Biochemist: The target is probable RNA-binding protein 46 from jawed vertebrates, possibly just one domain: MEGWEGPPPPRGCEVFVGKIPRDMYEDELVPVFQRAGKIYEFRLMMEFSGENRGYAFVMYTTREEAQNAIKMLNNYEIRPGKFIGVCVSLDNCRLFIGAIPKEKKKEEILEEMKKVTEGVVDVIVYPSATDKTKNRGFAFVEYESHRAAAMARRKLIPGTMLF

The starting nanobody is: EVQLVESGGGLVQTGDSLRLSCAASGSDGTFKYMAWFRQAPGKQRELVARVFTGLSPYYADFAKVRFTISRDTAKQTVYLQMSSLRPEDTAVYYCAVRESGKWYWGQGTQVTVSS

The two are predicted to dock like this:
Amino acid sequence: MEGWEGPPPPRGCEVFVGKIPRDMYEDELVPVFQRAGKIYEFRLMMEFSGENRGYAFVMYTTREEAQNAIKMLNNYEIRPGKFIGVCVSLDNCRLFIGAIPKEKKKEEILEEMKKVTEGVVDVIVYPSATDKTKNRGFAFVEYESHRAAAMARRKLIPGTMLF
Amino acid sequence: EVQLVESGGGLVQTGDSLRLSCAASGSDGTFKYMAWFRQAPGKQRELVARVFTGLSPYYADFAKVRFTISRDTAKQTVYLQMSSLRPEDTAVYYCAVRESGKWYWGQGTQVTVSS
């Protein structure tokens, strides 16, 4: 949000928007989403060609605005015959990381993720049901924002291996 | 009729800075969406950065650290400050605006970065 001087909105204020027609941009999209609430940040994901990737992240200033956006705009007909999807998830700031050696501890995983991605605030590790001294072979990495998590997802999924 | 006049391109050396400017005219009001694209020889045109009224600027990954987009709304002019230029930044840089759901493009300004 241009000119915003306060802290960023709390968690749960961001929605994911999918099925966006590839030739749409902020000039057409922002007025639609502004109907649900005040937009803190609008991130339309872009291809090299200058077309969008079919999805965006819209962060509102409150959780109520984000929930209102889901109610108003999920399955909204943005153009004739074109329906967008809008949702919010408790995991929008978290990234699933698999193939972790079972002996790795939370602190080790946190340190490694901070080396390769930005915005890491925590790592969530669940103990194995059969051996509580070991993890389950995966972790969730919590990021400071949905944007940070989305950028880390892009960086890691195309074959980046840590462990 | 929308008209875009770009300036500020040229030949520079690695590590130099350039500031591109684009003056837009031909609209009843201010342009809300203004952007810079670039096209290197043999490559597809790619978005560098954009501004939209009321939102923070968007940058492509390659531009996030070294480039800054800004706008003078009173002059309807968009700028691209390019720092720490590299030979791979060599391209024709295009100013673009959206008006009534359509793209309008400038003629482009050549930026050439020598080793």

How does it sit?

Structural biologist: The structures and outcomes here are all computed, and none is measured. Numbering runs sequentially along each chain, without an antibody scheme.

The binder's Tyr33 in CDR1 and Trp103 in CDR3 lie against target Tyr25, with Tyr33 also reaching Glu26. Binder Arg98 forms salt bridges with target Asp27 and Glu28, and binder Arg50 forms one with Glu26. From CDR2, Phe52 covers the target's helical Glu26, Asp27 and Val30, Leu55 meets its Phe42, and Tyr58 its Met46. Framework Glu46 and Leu47 rest on target Phe48 and Met46, respectively. Each mutant is compared with its parent, the best design so far.

Biochemist: Is a mutant with Thr30Pro and Tyr33Phe going to bind worse?

Structural biologist: Yes, far worse in the prediction. In the parent's CDR1, Thr30 has no lasting target contact, while Tyr33 touches target Tyr25 and Glu26. The mutant cannot be placed reliably. Proline restricts the backbone and phenylalanine lacks a hydroxyl, but this pair cannot tell us which matters.

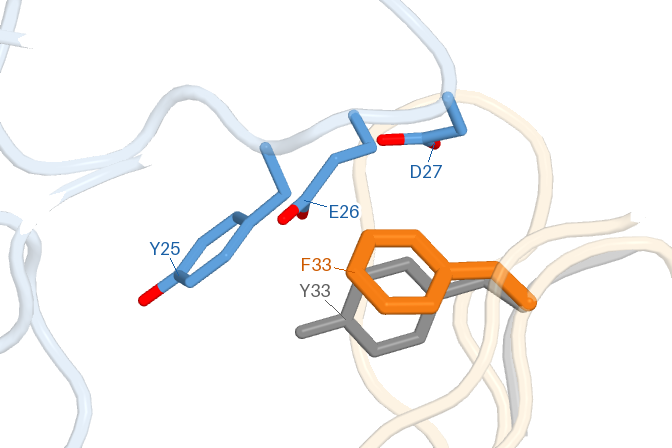
Tyr33Phe near target Tyr25, Glu26 and Asp27, with the old side chain gray, the new one orange and target residues blue. In every panel, a dashed line is a polar contact in that particular model; the text follows the consensus of the predictions, so the two can differ.

Biochemist: Is Tyr33Ile alone likely to hurt the interaction?

Structural biologist: Yes, it is predicted to hurt badly, leaving no dependable binding position. A short, branched side chain probably cannot span target Tyr25 and Glu26 as tyrosine does.

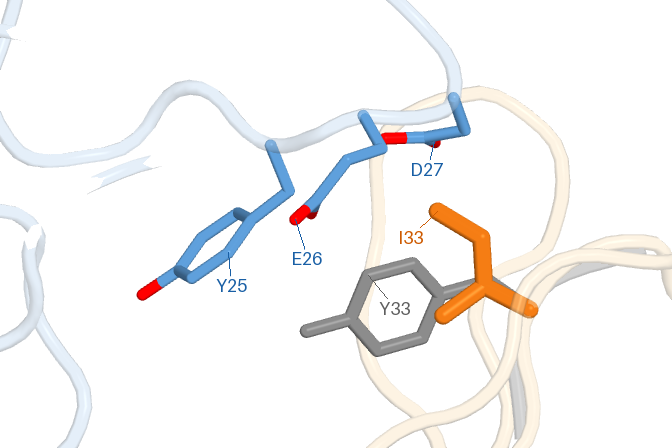
Tyr33Ile near target Tyr25, Glu26 and Asp27.

Biochemist: Good or bad for binding: Trp103Leu?

Structural biologist: Very bad, as modelled. This CDR3 tryptophan lies against target Tyr25, and with leucine no convincing complex emerges. I infer that Tyr25 needs the broad aromatic surface.

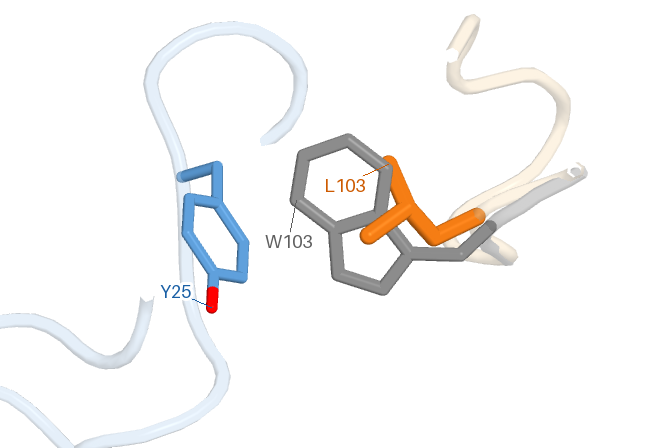
Trp103Leu beside target Tyr25.

Biochemist: In which direction does Ser56Pro push binding?

Structural biologist: Downward, by prediction. Ser56 in CDR2 only grazes target Met1 and Glu2. Proline sits more fully against Met1, but the binder shifts on the target. Its rigid ring may distort the loop, outweighing the closer contact.

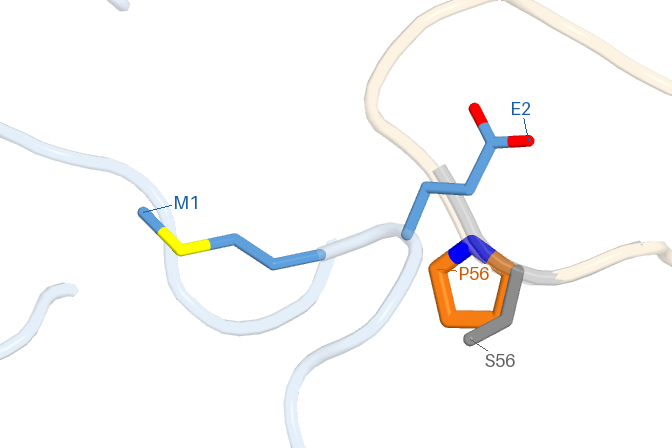
Ser56Pro near target Met1 and Glu2.

Biochemist: Hypothetically, would Arg50Tyr make the binder worse or better?

Structural biologist: Better in the model, so this becomes the parent. The CDR2 arginine's salt bridge to target Glu26 gives way to a hydrogen bond, and the tyrosine lies against both Glu26 and Met46. Binder Leu47 leaves target Met46 for Gly50 and gains a backbone-to-backbone hydrogen bond with Phe48. Tyrosine seems to suit this mixed surface, offering a hydroxyl to the acid and a ring to the methionine.

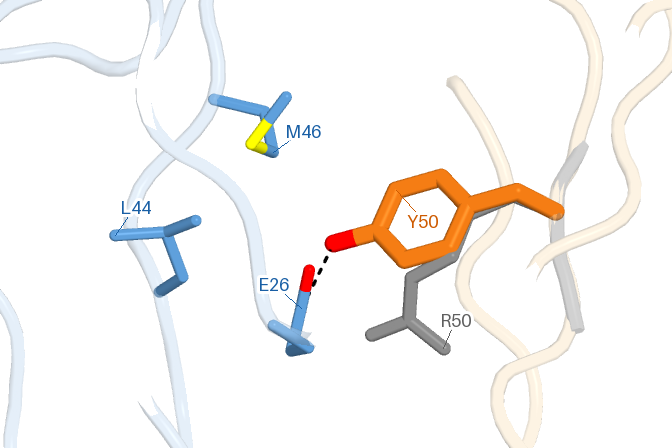
Arg50Tyr with target Glu26, Leu44 and Met46.

Biochemist: Relative to that parent, is Tyr33Phe alone a tighter or looser binder?

Structural biologist: Looser, the prediction says. The ring keeps target Tyr25 but trades Glu26 for Asp27. Binder Arg98 gains a hydrogen bond to the target's Asp23 backbone, yet also approaches its Arg79, a like charge. The missing hydroxyl may help seat the ring beside Glu26.

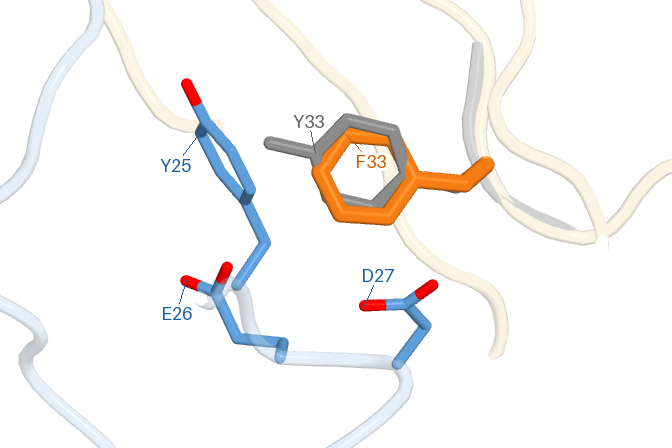
Tyr33Phe among target Tyr25, Glu26 and Asp27.

Biochemist: Is the Ser56Asp mutant going to bind worse?

Structural biologist: No, it is expected to bind better, and it is carried forward with Tyr50. Where serine only brushed the target, aspartate nestles against Met1 and hydrogen-bonds to its backbone. In the framework, Phe37 gains contact with target Gly50, and Leu47 regains target Met46. The new bond plausibly steadies this edge of the interface.

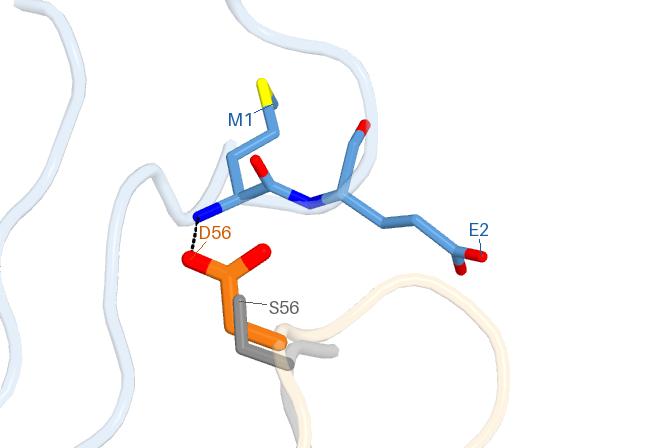
Ser56Asp near target Met1 and Glu2.

Biochemist: With Asp56 in place, is Tyr33Phe likely to hurt?

Structural biologist: Yes, and the predicted loss is large. Again the ring swaps target Glu26 for Asp27, and binder Arg98 bonds to the Asp23 backbone. Binder Leu55 picks up Glu26, but binder Phe37 loses target Gly50 and binder Tyr50 loses Met46. Removing the hydroxyl appears to unsettle contacts well beyond CDR1.

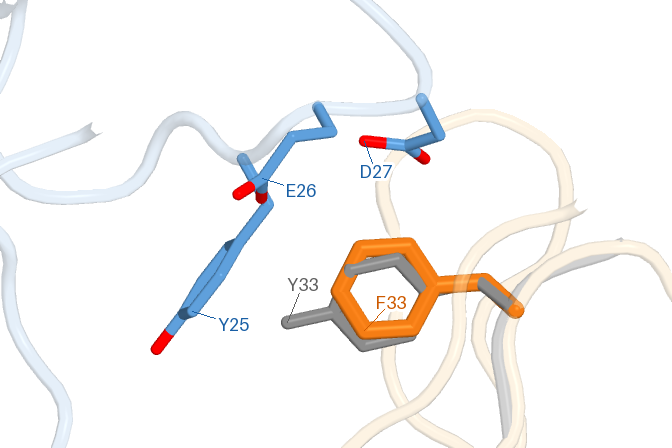
Tyr33Phe alongside target Tyr25, Glu26 and Asp27.

Biochemist: Good or bad: Leu55Val?

Structural biologist: Bad for predicted binding, by a wide margin. Leucine reaches from CDR2 to Phe42 on a target strand, whereas the valine mutant finds no reliable fit. Valine is also hydrophobic, but probably too short to cover that ring.

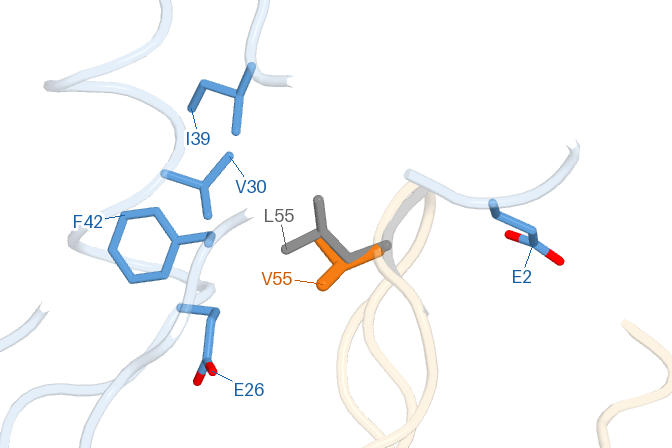
Leu55Val with target Glu2, Glu26, Val30, Ile39 and Phe42.

Biochemist: Which way does Glu99Arg move binding?

Structural biologist: Nowhere much; the prediction stays about level, and the parent is kept. Neither side chain at this CDR3 position holds a target contact, which may explain why reversing the charge matters so little. Binder Phe37 loses target Gly50 without evident cost.

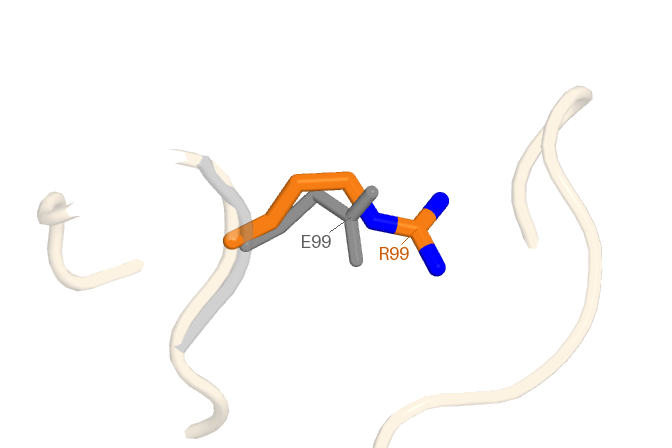
Glu99Arg, with no target residue near enough to be drawn.

Biochemist: Would Gly54Lys make the binder worse or better?

Structural biologist: Much worse, as computed, with no trustworthy placement. Gly54 in CDR2 only skims target Met1 and Glu2, so lost contacts hardly explain it. The loop may need glycine's backbone freedom or lack room for lysine, despite the nearby acid.

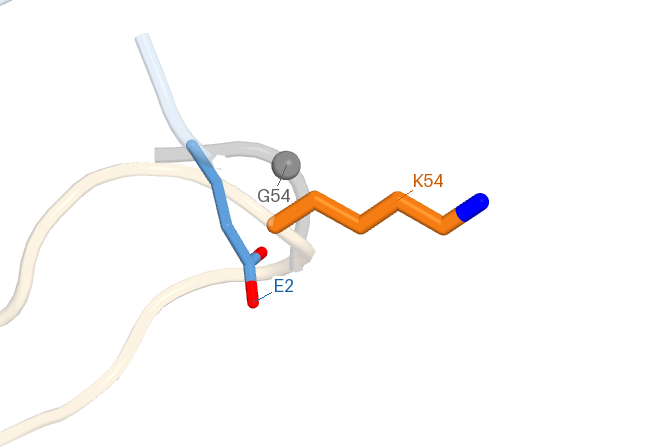
Gly54Lys beside target Glu2.

Biochemist: Is Tyr58Thr tighter or looser than the parent?

Structural biologist: Far looser, by prediction. The CDR2 tyrosine rests on target Met46, and with threonine the docking becomes uncertain. Methionine sits well against aromatic rings, a surface that threonine presumably cannot replace.

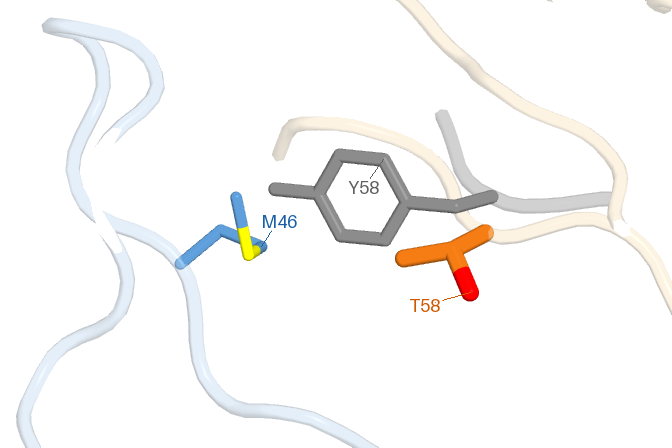
Tyr58Thr beside target Met46.

Biochemist: Is the Asp56Val mutant going to bind worse?

Structural biologist: Yes, far worse in the model. Valine gives up the contact and hydrogen bond with target Met1 and touches Ile157 instead, while binder Phe37 loses target Gly50. The lost bond may contribute, as may valine's branching next to the loop backbone.

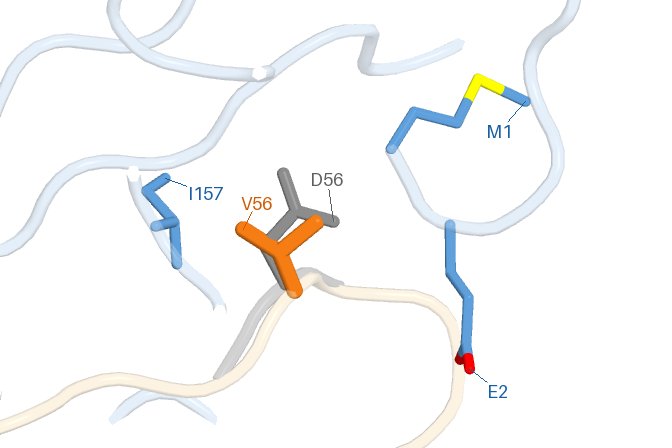
Asp56Val with target Met1, Glu2 and Ile157.

Biochemist: Is Tyr58Asp likely to hurt the interaction?

Structural biologist: Yes, it is predicted to hurt. The contact with target Met46 disappears, and aspartate only just reaches Leu44. As with threonine, a small polar group seems a poor partner for this hydrophobic patch.

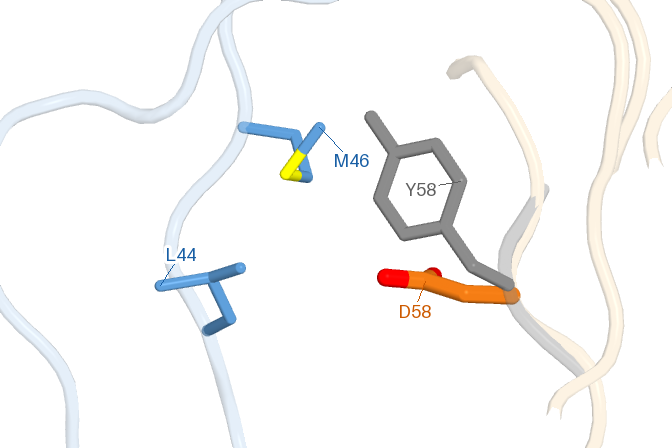
Tyr58Asp near target Leu44 and Met46.

Biochemist: Good or bad for binding: Arg98Thr?

Structural biologist: Very bad, according to the prediction. The CDR3 arginine lies along target Tyr25 and Asp27 and pairs its charge with Asp27 and Glu28. The mutant has no well-defined complex, probably because threonine supplies neither the reach nor the charge.

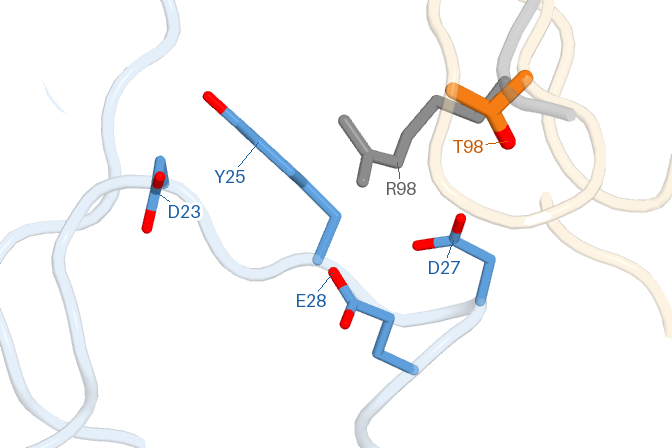
Arg98Thr with target Asp23, Tyr25, Asp27 and Glu28.

Biochemist: In which direction do Leu55Phe and Asp56Leu together push binding?

Structural biologist: Upward, as predicted, and both are kept. Leu55 touched only target Phe42, whereas Phe55 spreads across Val30, Ile39 and Phe42. Leu56 gives up aspartate's bond to target Met1 and has no lasting contact. Fuller coverage of the hydrophobic patch is a plausible explanation, but neither change appears alone, so neither can take the credit.

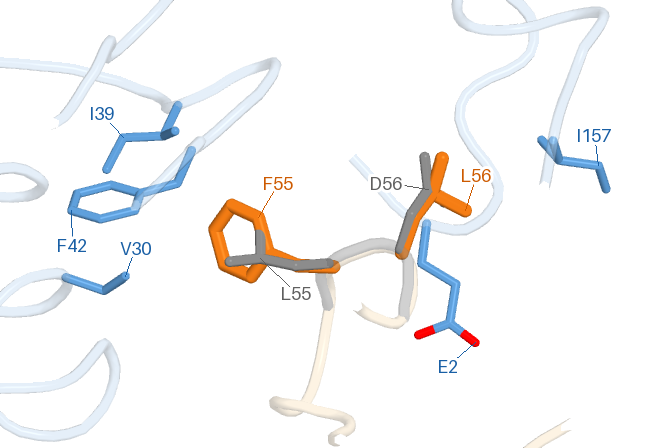
Leu55Phe and Asp56Leu with target Glu2, Val30, Ile39, Phe42 and Ile157.

Biochemist: Which design comes out best overall?

Structural biologist: That double mutant, with this sequence: EVQLVESGGGLVQTGDSLRLSCAASGSDGTFKYMAWFRQAPGKQRELVAYVFTGFLPYYADFAKVRFTISRDTAKQTVYLQMSSLRPEDTAVYYCAVRESGKWYWGQGTQVTVSS

It differs from the start by Arg50Tyr, Leu55Phe and Ser56Leu, and is predicted to bind far better, with a confidently modelled interface. There, binder Gly54 hydrogen-bonds through its backbone to target Glu2, and binder Tyr59 rests on target Pro158.

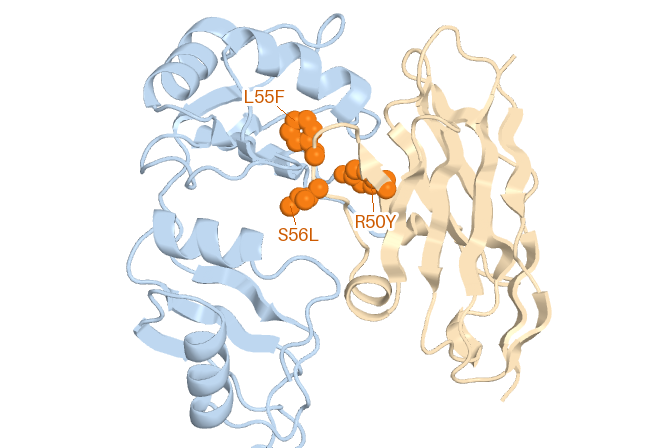
The final complex, with the target pale blue, the binder pale orange and side chains that differ from the start as orange spheres.

Biochemist: So what does this target want from a binder?

Structural biologist: The predictions favor aromatic binder residues Tyr33 and Trp103 around target Tyr25, and the long, positive Arg98 facing target Asp27 and Glu28. At binder position 50, they prefer tyrosine to arginine for reaching both target Glu26 and Met46. They also favor a ring at binder position 58 against Met46, and a large hydrophobic side chain at 55 toward target Val30, Ile39 and Phe42. Binder Phe52 on the helix and Leu47 on the target's Phe48 loop contribute contacts too, though no mutant tests them.

On the binder, the predictions argue against shrinking positions 33, 55, 58, 98 or 103, even by just Tyr33's hydroxyl, and against lysine in place of Gly54. Position 99 tolerates a charge reversal. Position 56 depends on context: aspartate helps and leucine is accepted alongside Phe55, while proline and valine look best avoided.